Mutating a nanobody against a bacterial MoaD/ThiS family protein

Target, a bacterial MoaD/ThiS family protein: MPTVKFTYALKRHFPGIKDTPARGSTLADILREMDANYPGVKSYILDEQGNLRKHVNIFIDGTMINDRVRLSDPFSENSEIYIMQALSGG

Starting nanobody, numbered sequentially along the chain: EVQLVESGGGLVQPGGSLTLSCAASGFISSDDHLAWYRQAPGKKRELVAGILEGGFRVYMDSVKGRFTISRDNAKNSVYLQMNSLRAEDTAVYYCARNEYGESDFGEDMESWGQGTLVTVSS

A model of the two together, with the target as the first chain:
């Protein structure tokens, strides 16, 4: 299972959240499993349309994802998925 | 206040390499966020590479595999190793830092260096 990691800013919103393995073949599946364990985390990361919120970035194995709408970027069972808060659209 | 000073910029041929250095005047915690940004003429400043808390390194897609960010906490220094340079890498490169507790790599980083020019040209 890939490992999901969070920046300190995200951990402030979800006290007790830890770097954790998560099941899923897509980022959307990963986020659904995480929301089951940490209610509200999905709505913090995704907007009502399921798009990645502009203040959130996701990195897979250190590379920023390309598809903020469908979250279709591939990963492997050994991947590190890092979710962080970002303030700029740059 | 932490002051950041970049060095190592210069003129290099396509395919060449450079190492940028950034020296800090004050203490940098091992959990501080450190980054290199770049700005080409007429373009917005963009994140190139960063080090997050815990030492996790991130890169923009176009430099992944060519650039490596690192830090030396004993020397209060941040480095950017740039290999396989291309003309589109020509820019002023800036070192930036946020104190621990801030997770953002944005246009309002707490500290910025003055910049060092990298020109990739035949």
């Amino acid at each position: 299972m890939p490992t999901v990691k969070f920046t300190y800013a995200l951990k402030r919103h979800f006290p007790g959240i830890k770097d954790t393995p998560a099941r899923g073949s897509t980022l959307a599946d990963i986020l659904r499993e995480m929301d089951a364990n940490y209610p509200g985390v999905k709505s913090y990361i995704l907007d009502e349309q399921g798009n990645l919120r502009k203040h959130v970035n996701i990195f897979i194995d250190g590379t920023m994802i390309n598809d903020r709408v469908r979250l279709s970027d591939p990963f492997s069972e050994n991947s590190e998925i890092y979710i962080m808060q970002a303030l700029s659209g740059g | 206040e932490v002051q950041l000073v970049e060095s190592g910029g210069g003129l290099v041929q396509p395919g060449g390499s450079l190492t940028l250095s950034c020296a800090a005047s004050g203490f940098i915690s091992s959990d501080d966020h450190l980054a290199w940004y770049r700005q080409a003429p007429g373009k917005k400043r963009e994140l190139v590479a960063g080090i997050l808390e815990g030492g996790f390194r991130v890169y923009m897609d176009s430099v992944k595999g060519r650039f490596t960010i690192s830090r030396d906490n004993a020397k209060n220094s941040v480095y950017l190793q740039m290999n396989s340079l291309r003309a589109e890498d020509t820019a002023v490169y800036y070192c930036a830092r946020n104190e621990y507790g801030e997770s953002d790599f944005g246009e309002d980083m707490e500290s910025w260096g003055q910049g060092t020019l990298v020109t990739v040209s035949s």

Every structure and binding outcome described here was computed, not measured.

1. Tyr59→Arg gave a large improvement in predicted affinity over the starting design. In the binder's CDR2 loop, tyrosine had made a backbone-to-backbone hydrogen bond with target Gly62. Arginine kept it, paired with the backbone of target Met64 as well, hydrogen-bonded to the backbones of target Asp61 and Gly62, and lay against Gly62 and Thr63. Binder Lys64 gave up its hydrogen bonds to this loop and simply rested on target Thr63. Arginine's long, donor-rich side chain probably suited the loop's exposed carbonyls. This mutant became the incumbent, the design on which further mutations were made.

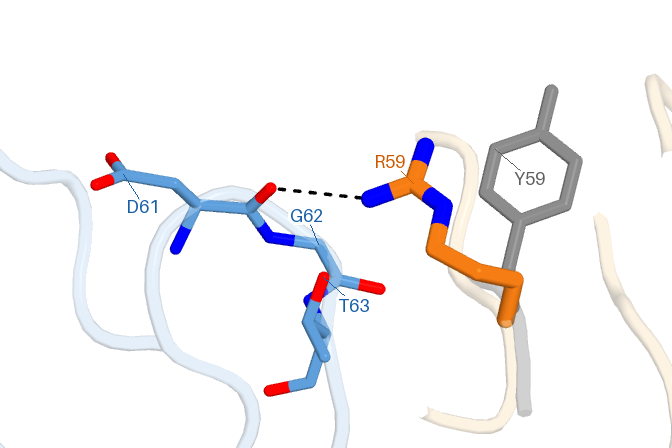
Tyr59→Arg is shown with the old side chain in gray, the new one in orange, and target Asp61, Gly62 and Thr63 in blue. In every panel, a dashed line is a polar contact in that particular model; only those that persist from model to model count as bonds in the text.

2. Carrying Arg59→Thr + Gly101→Ile, the binder was predicted to attach less firmly than the incumbent. Threonine retained only the backbone pairing with target Gly62. In CDR3, Ile101 kept glycine's backbone hydrogen bond to target Arg12 and added packing against target Tyr8. Losing arginine's reach plausibly outweighed that gain, although the mutations were not tested separately.

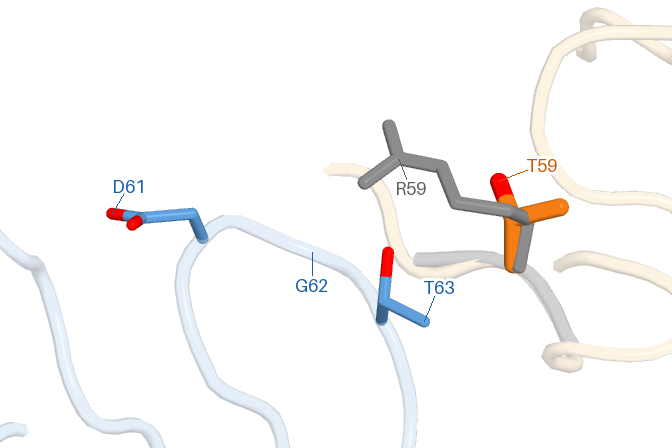
Arg59→Thr is shown beside target Asp61, Gly62 and Thr63.

3. The Arg59→Tyr + Glu102→Gly mutant looked like a long step backward in the predictions. The incumbent had gripped the target's Asp61 to Met64 loop through Arg59, and target Tyr8 through the backbone of Glu102. The mutant could not be placed reliably on the target, so its contacts were unknown. Undoing the first mutation may have accounted for much of the loss.

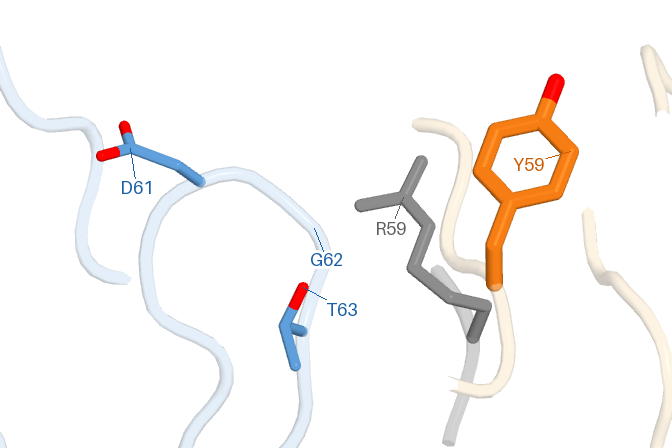
Arg59→Tyr is shown beside target Asp61, Gly62 and Thr63.

4. Next Ser103→Ala was examined, and modelled binding was essentially unaffected. The backbone of this CDR3 serine had hydrogen-bonded to target Tyr8, whereas alanine made no lasting contact. That bond apparently contributed little. The incumbent kept its serine.

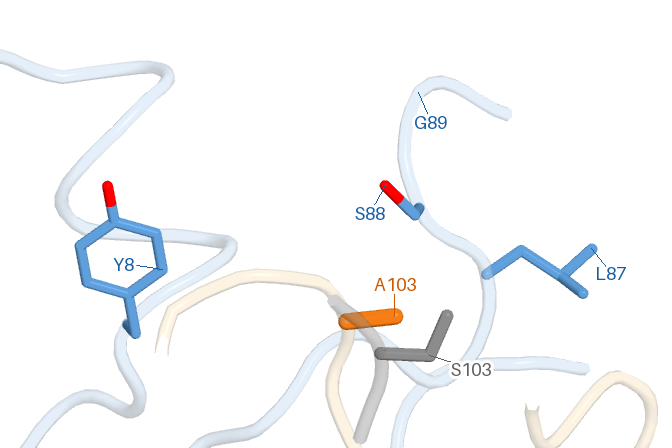
Ser103→Ala is shown with target Tyr8, Leu87, Ser88 and Gly89.

5. Next to the incumbent, the Leu52→Ile + Ser103→Ala + Gly106→Ser mutant was predicted to bind better. In CDR2, Ile52 reached target Met84 as well as Tyr82, which leucine had already touched. Ala103 traded the bond to target Tyr8 for packing along target Ala86, Leu87 and Ser88, and Ser106 grazed Ala86, where glycine had made no steady contact. Binder Asp104 gained backbone pairing with target Gln85, while binder Glu53 exchanged a hydrogen bond to target Tyr82 for contact with Thr7. CDR3 seemed to have settled against the target's C-terminal stretch, but no single mutation could be credited. All three were carried forward.

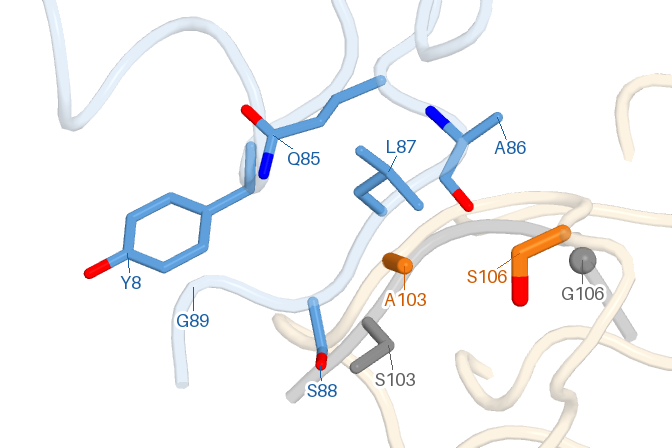
Ser103→Ala + Gly106→Ser is shown with target Tyr8 and the stretch from Gln85 to Gly89.

6. Glu53→Arg + Arg57→Gln + Ser106→His rendered the binder much less potent in modelled binding. Glu53 had rested on target Thr7 and hydrogen-bonded to the backbone of Tyr8; arginine only brushed target Tyr82. Position 57 remained marginal, and His106 lost the light touch on target Ala86. Packing also suffered elsewhere, including that of binder Tyr100 on target Tyr8. Replacing an acceptor with a donor at 53 was a plausible cause, though not an isolated one.

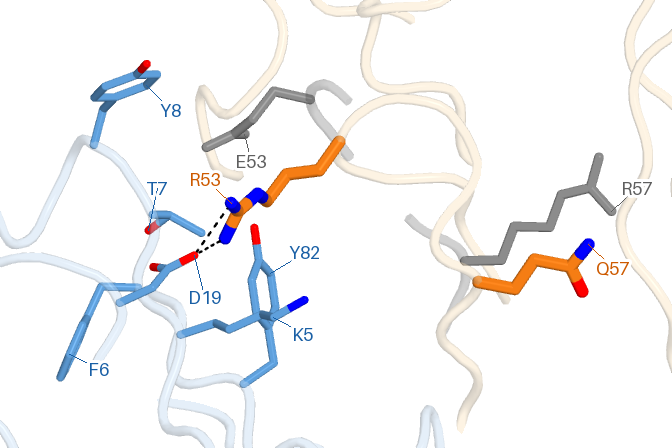
Glu53→Arg + Arg57→Gln is shown with target residues including Thr7, Tyr8 and Tyr82.

7. For Val58→Pro, predicted affinity declined steeply from the incumbent's. Valine had nestled against target Phe59 and Gly62, and with proline no trustworthy binding arrangement emerged. Proline restricts the backbone and lacks an amide hydrogen, so it may have distorted the segment that presented binder Arg59.

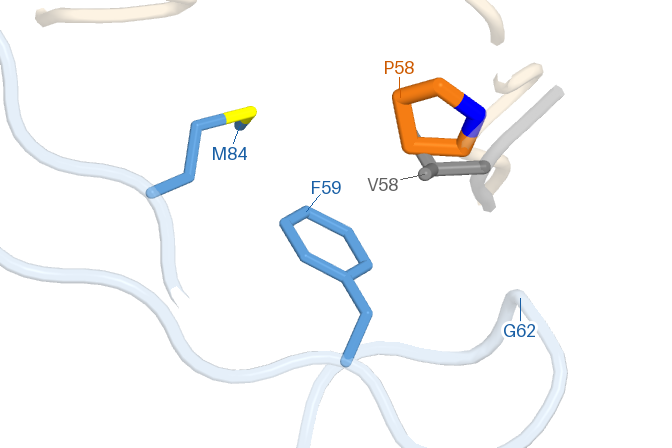
Val58→Pro is shown with target Phe59, Gly62 and Met84.

8. With Arg59→Tyr alone, the binder was expected to hold the target less firmly. Tyrosine preserved the backbone pairing with target Gly62 and Met64 but lost arginine's side-chain hydrogen bonds and packing on that loop. Binder Lys64 recovered its bonds to target Asp61 and Thr63, evidently without making up the difference. This comparison suggested that the arginine side chain mattered beyond the backbone pairing.

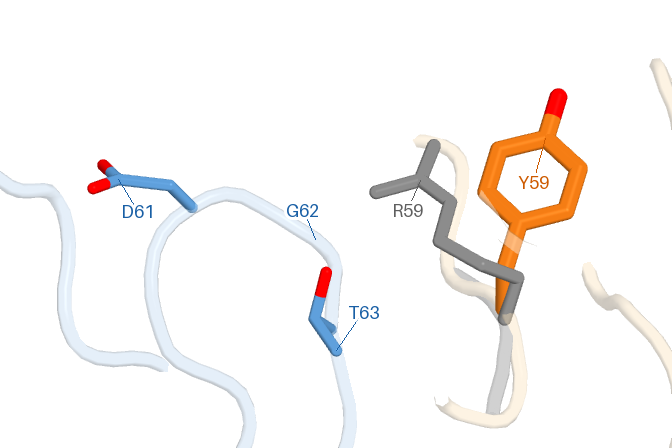
Arg59→Tyr is shown near target Asp61, Gly62 and Thr63.

9. The Ile52→Val mutant looked like a wash in the predictions. Valine kept isoleucine's contacts with target Tyr82 and Met84 and also touched Thr7. This largely nonpolar patch seemed to accept either branched side chain, and Ile52 stayed.

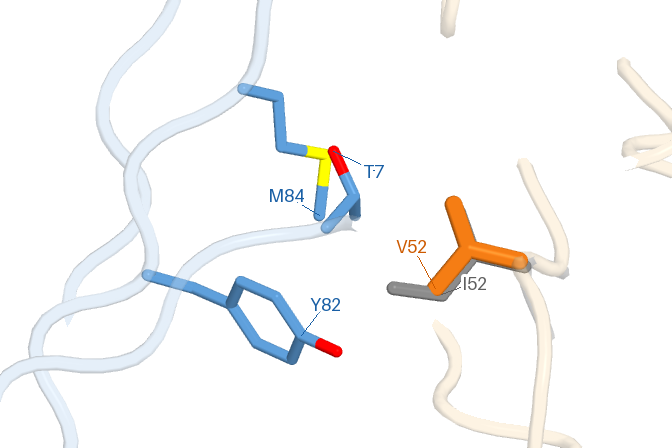
Ile52→Val is shown with target Thr7, Tyr82 and Met84.

10. When Phe56→Arg + Arg59→Tyr + Ser106→Gly was examined, computed binding was greatly diminished. Phe56, in CDR2, had lain against target Gly62 and Tyr82. Arginine kept the Tyr82 contact and formed a salt bridge with target Glu80, but also brought its positive charge close to target Lys5. Tyr59 again kept only backbone pairing, and Gly106 grazed target Ala86 as serine had. The loss exceeded that from Arg59→Tyr alone, perhaps because repulsion and poorer packing outweighed the salt bridge.

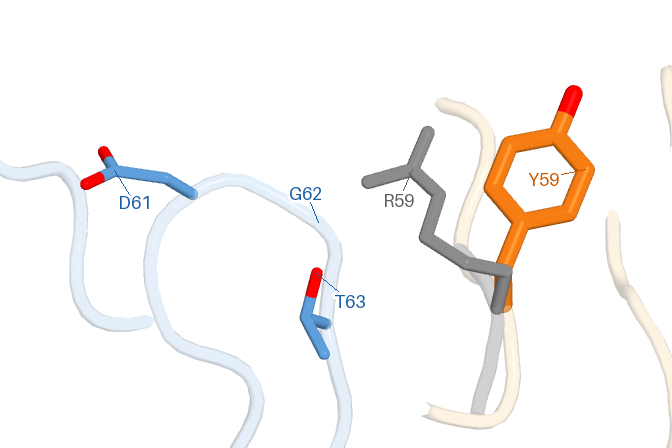
Arg59→Tyr is shown with target Asp61, Gly62 and Thr63.

11. Compared with the incumbent, the Val58→Ile + Arg59→Tyr + Ser106→Gly mutant was predicted to bind far worse. Ile58 touched target Phe59 but no longer Gly62, Tyr59 lacked arginine's side-chain bonds, and binder Phe105 came away from target Met84. Gly106 still skimmed target Ala86. Since this mutant and the previous one shared Ser106→Gly, that mutation may have added to both losses despite its unchanged contact.

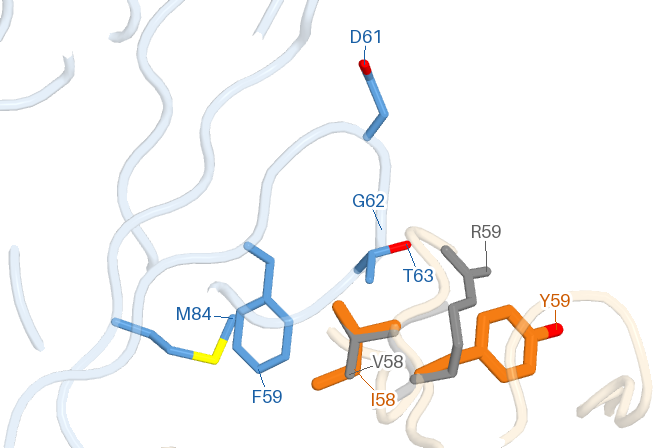
Val58→Ile + Arg59→Tyr is shown with target Phe59, Asp61, Gly62, Thr63 and Met84.

12. Glu102→Asp + Asp104→Glu weakened predicted binding. Position 102 stayed at the fringe of the interface. Asp104 had hydrogen-bonded to target Thr7 and engaged the backbone of target Gln85 through both its side chain and its backbone. Glutamate kept the Thr7 bond and reached target Ala9 and Ala86, but lost the bonds to Gln85. With charge unchanged, the extra methylene at 104 probably spoiled a close fit, although a cost at 102 could not be excluded.

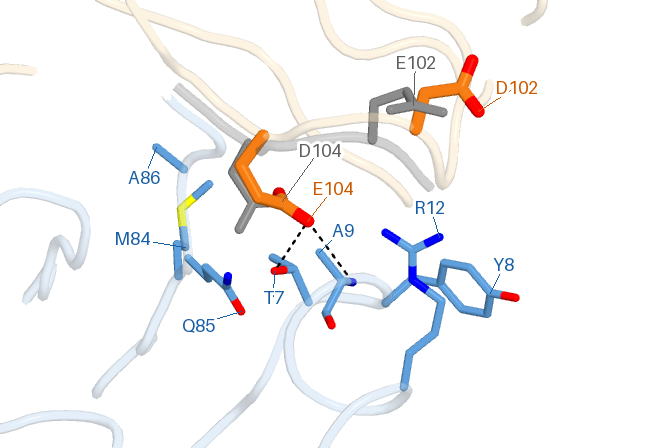
Glu102→Asp + Asp104→Glu is shown with target residues including Thr7, Ala9, Arg12 and Gln85.

13. For Val58→Leu, predicted affinity showed no real departure from the incumbent's. Leucine maintained the packing on target Phe59 and Gly62 and extended to Met84, while binder Phe105 lost its own contact with that methionine. One hydrophobic contact may simply have replaced another. Val58 was retained.

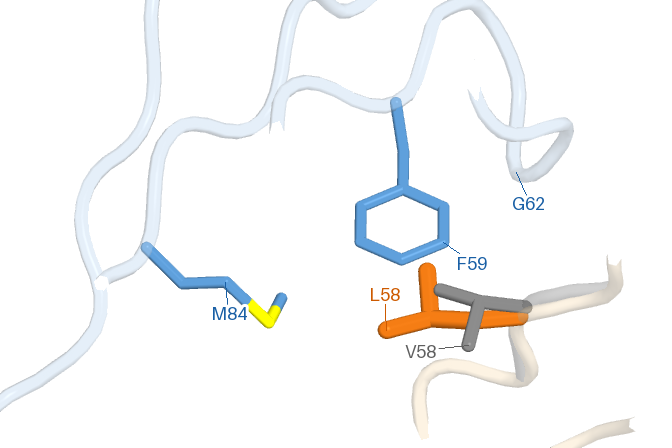
Val58→Leu is shown with target Phe59, Gly62 and Met84.

14. Carrying Arg57→Tyr + Arg59→Leu + Asp104→Ser, the binder was expected to attach far less firmly. Position 57 hardly met target Gly62 before or after. Leu59, whose side chain cannot hydrogen-bond, kept only backbone pairing with that glycine. Ser104 likewise kept only backbone pairing with target Gln85, losing contact with Thr7 and Met84. Weakening CDR2 and CDR3 together likely explained the size of the drop.

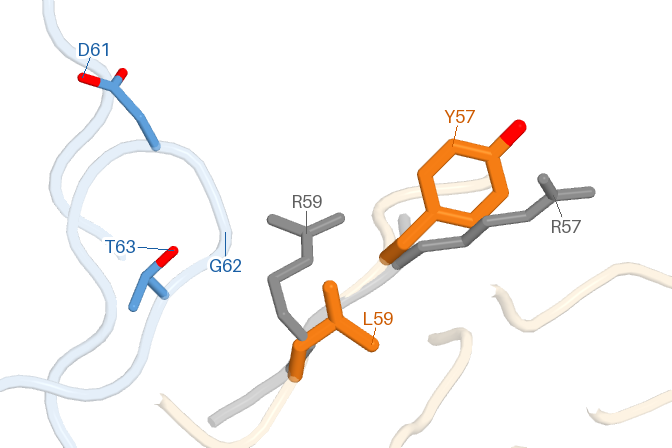
Arg57→Tyr + Arg59→Leu is shown with target Asp61, Gly62 and Thr63.

15. The Val58→Pro + Ala103→Thr mutant looked like a major setback for predicted binding. Val58 had contacted target Phe59 and Gly62, and Ala103 the target's Ala86 to Ser88 stretch, but the mutant yielded no dependable complex for comparison. Proline alone had already had this effect, so little could be learned about threonine.

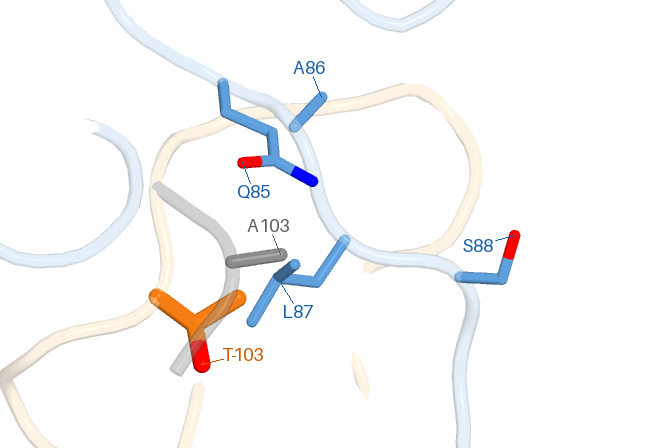
Ala103→Thr is shown with target Gln85, Ala86, Leu87 and Ser88.

16. Here Arg59→Tyr + Gly101→Asp was examined, and modelled binding was sharply diminished. Tyr59 again gave up arginine's side-chain hold on the target loop, while Asp101 preserved glycine's backbone hydrogen bond to target Arg12. The contacts did not explain why the pair fared worse than Arg59→Tyr alone.

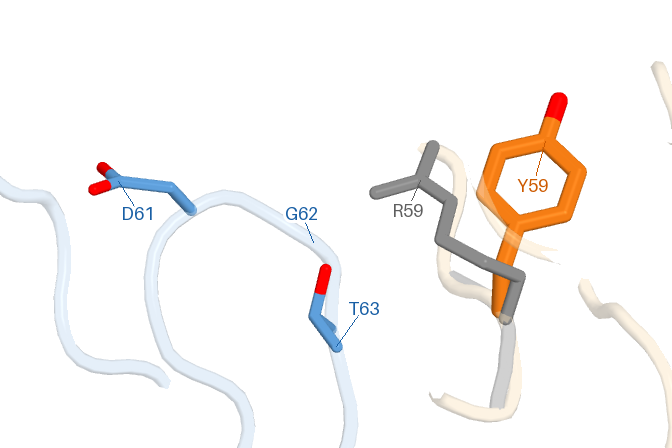
Arg59→Tyr is shown alongside target Asp61, Gly62 and Thr63.

17. Next to the incumbent, the Val58→Thr mutant was computed to bind worse. Threonine stayed against target Phe59 but lost valine's contact with Gly62. The two side chains are similar in shape, so the likely cost lay in placing a hydroxyl where a methyl had faced a nonpolar surface.

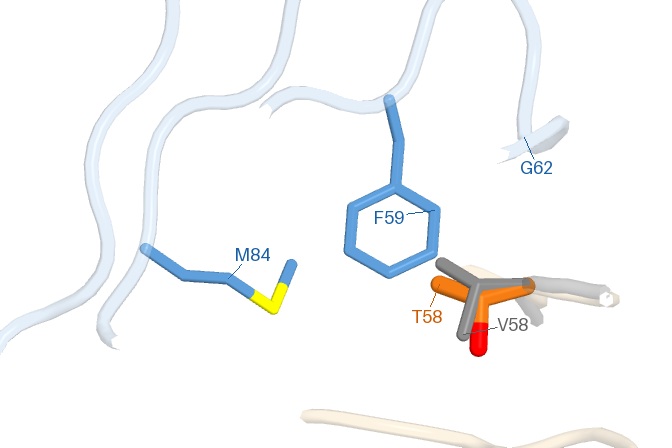
Val58→Thr is shown with target Phe59, Gly62 and Met84.

18. Arg59→Asn + Ala103→His made the nanobody a weaker binder in the predictions. Asparagine held only the backbone pairing with target Gly62 and Met64. Histidine just brushed target Leu87, where alanine had fitted along Ala86 to Ser88. Binder Asp104 also lost its backbone pairing with target Gln85, and binder Phe105 left target Met84. Asparagine was perhaps too short and histidine too bulky, but their effects could not be separated.

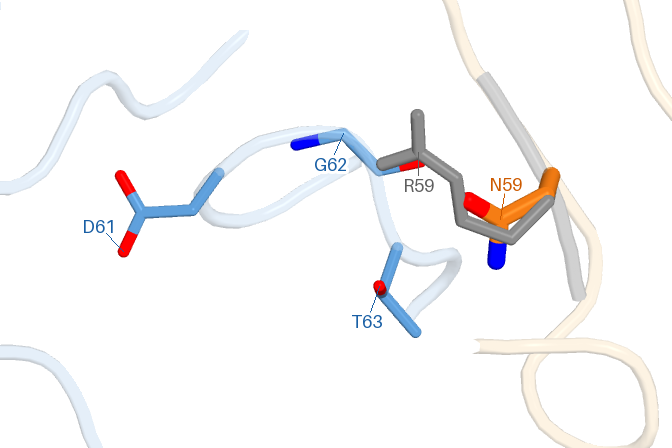
Arg59→Asn is shown with target Asp61, Gly62 and Thr63.

19. Phe56→Tyr + Gly101→Asp improved predicted affinity over the incumbent. Tyr56 kept the ring's packing on target Gly62 and Tyr82, and its hydroxyl added a hydrogen bond to the Gly62 backbone. Asp101 retained the backbone bond to target Arg12 and gained packing on Tyr8. Because Gly101→Asp had brought no evident benefit in mutant 16, the hydroxyl was an appealing explanation, but neither mutation was tested alone. Both were kept.

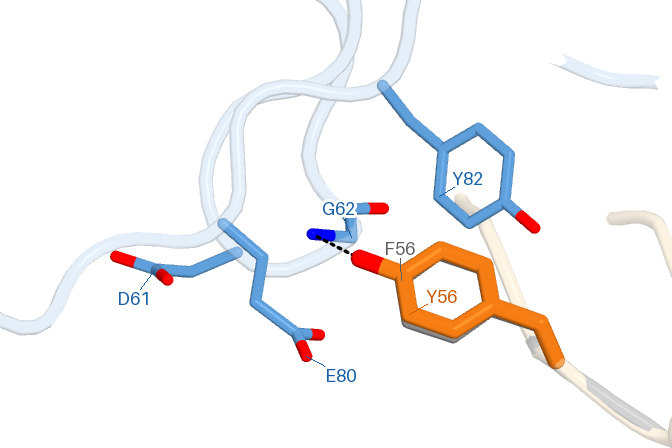
Phe56→Tyr is shown with target Asp61, Gly62, Glu80 and Tyr82.

The best design overall carried Leu52→Ile + Phe56→Tyr + Tyr59→Arg + Gly101→Asp + Ser103→Ala + Gly106→Ser. It was predicted to bind far better than the starting nanobody, with a confidently modelled interface.

Final sequence: EVQLVESGGGLVQPGGSLTLSCAASGFISSDDHLAWYRQAPGKKRELVAGIIEGGYRVRMDSVKGRFTISRDNAKNSVYLQMNSLRAEDTAVYYCARNEYDEADFSEDMESWGQGTLVTVSS

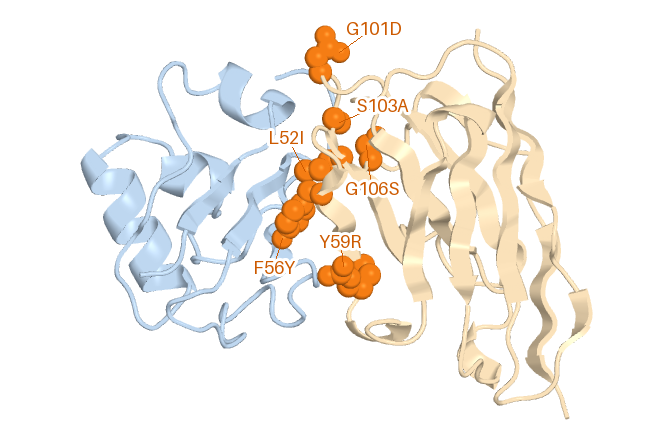
The whole final complex is shown with the target in pale blue, the binder in pale orange, and the side chains that differ from the start as orange spheres.

Taken together, the predictions favored a binder that hydrogen-bonded to the target's exposed backbone while covering target Phe59, Tyr82 and Met84. In CDR2, the clearest preference was for arginine at 59, a long donor able to engage the target's Asp61 to Met64 loop. Position 58 called for a nonpolar side chain such as valine or leucine, and position 52 accepted isoleucine or valine. An aromatic ring appeared to suit 56, with tyrosine in the best design, and Glu53 supplied a bond to the backbone of target Tyr8.

In CDR3, where the evidence came mostly from combined mutations, the predictions favored aspartate at 104 to bridge target Thr7 and Gln85, and the small Ala103 and Ser106 along the target's C-terminal tail. Binder Tyr100 and Asp101 against target Tyr8, and binder Phe105 against target Met84, rounded out this side of the interface.

The predictions argued against replacing Arg59 and against proline or threonine at 58. Less certainly, they disfavored arginine at 53 or 56, histidine at 103 or 106, and a longer or shorter side chain at 104.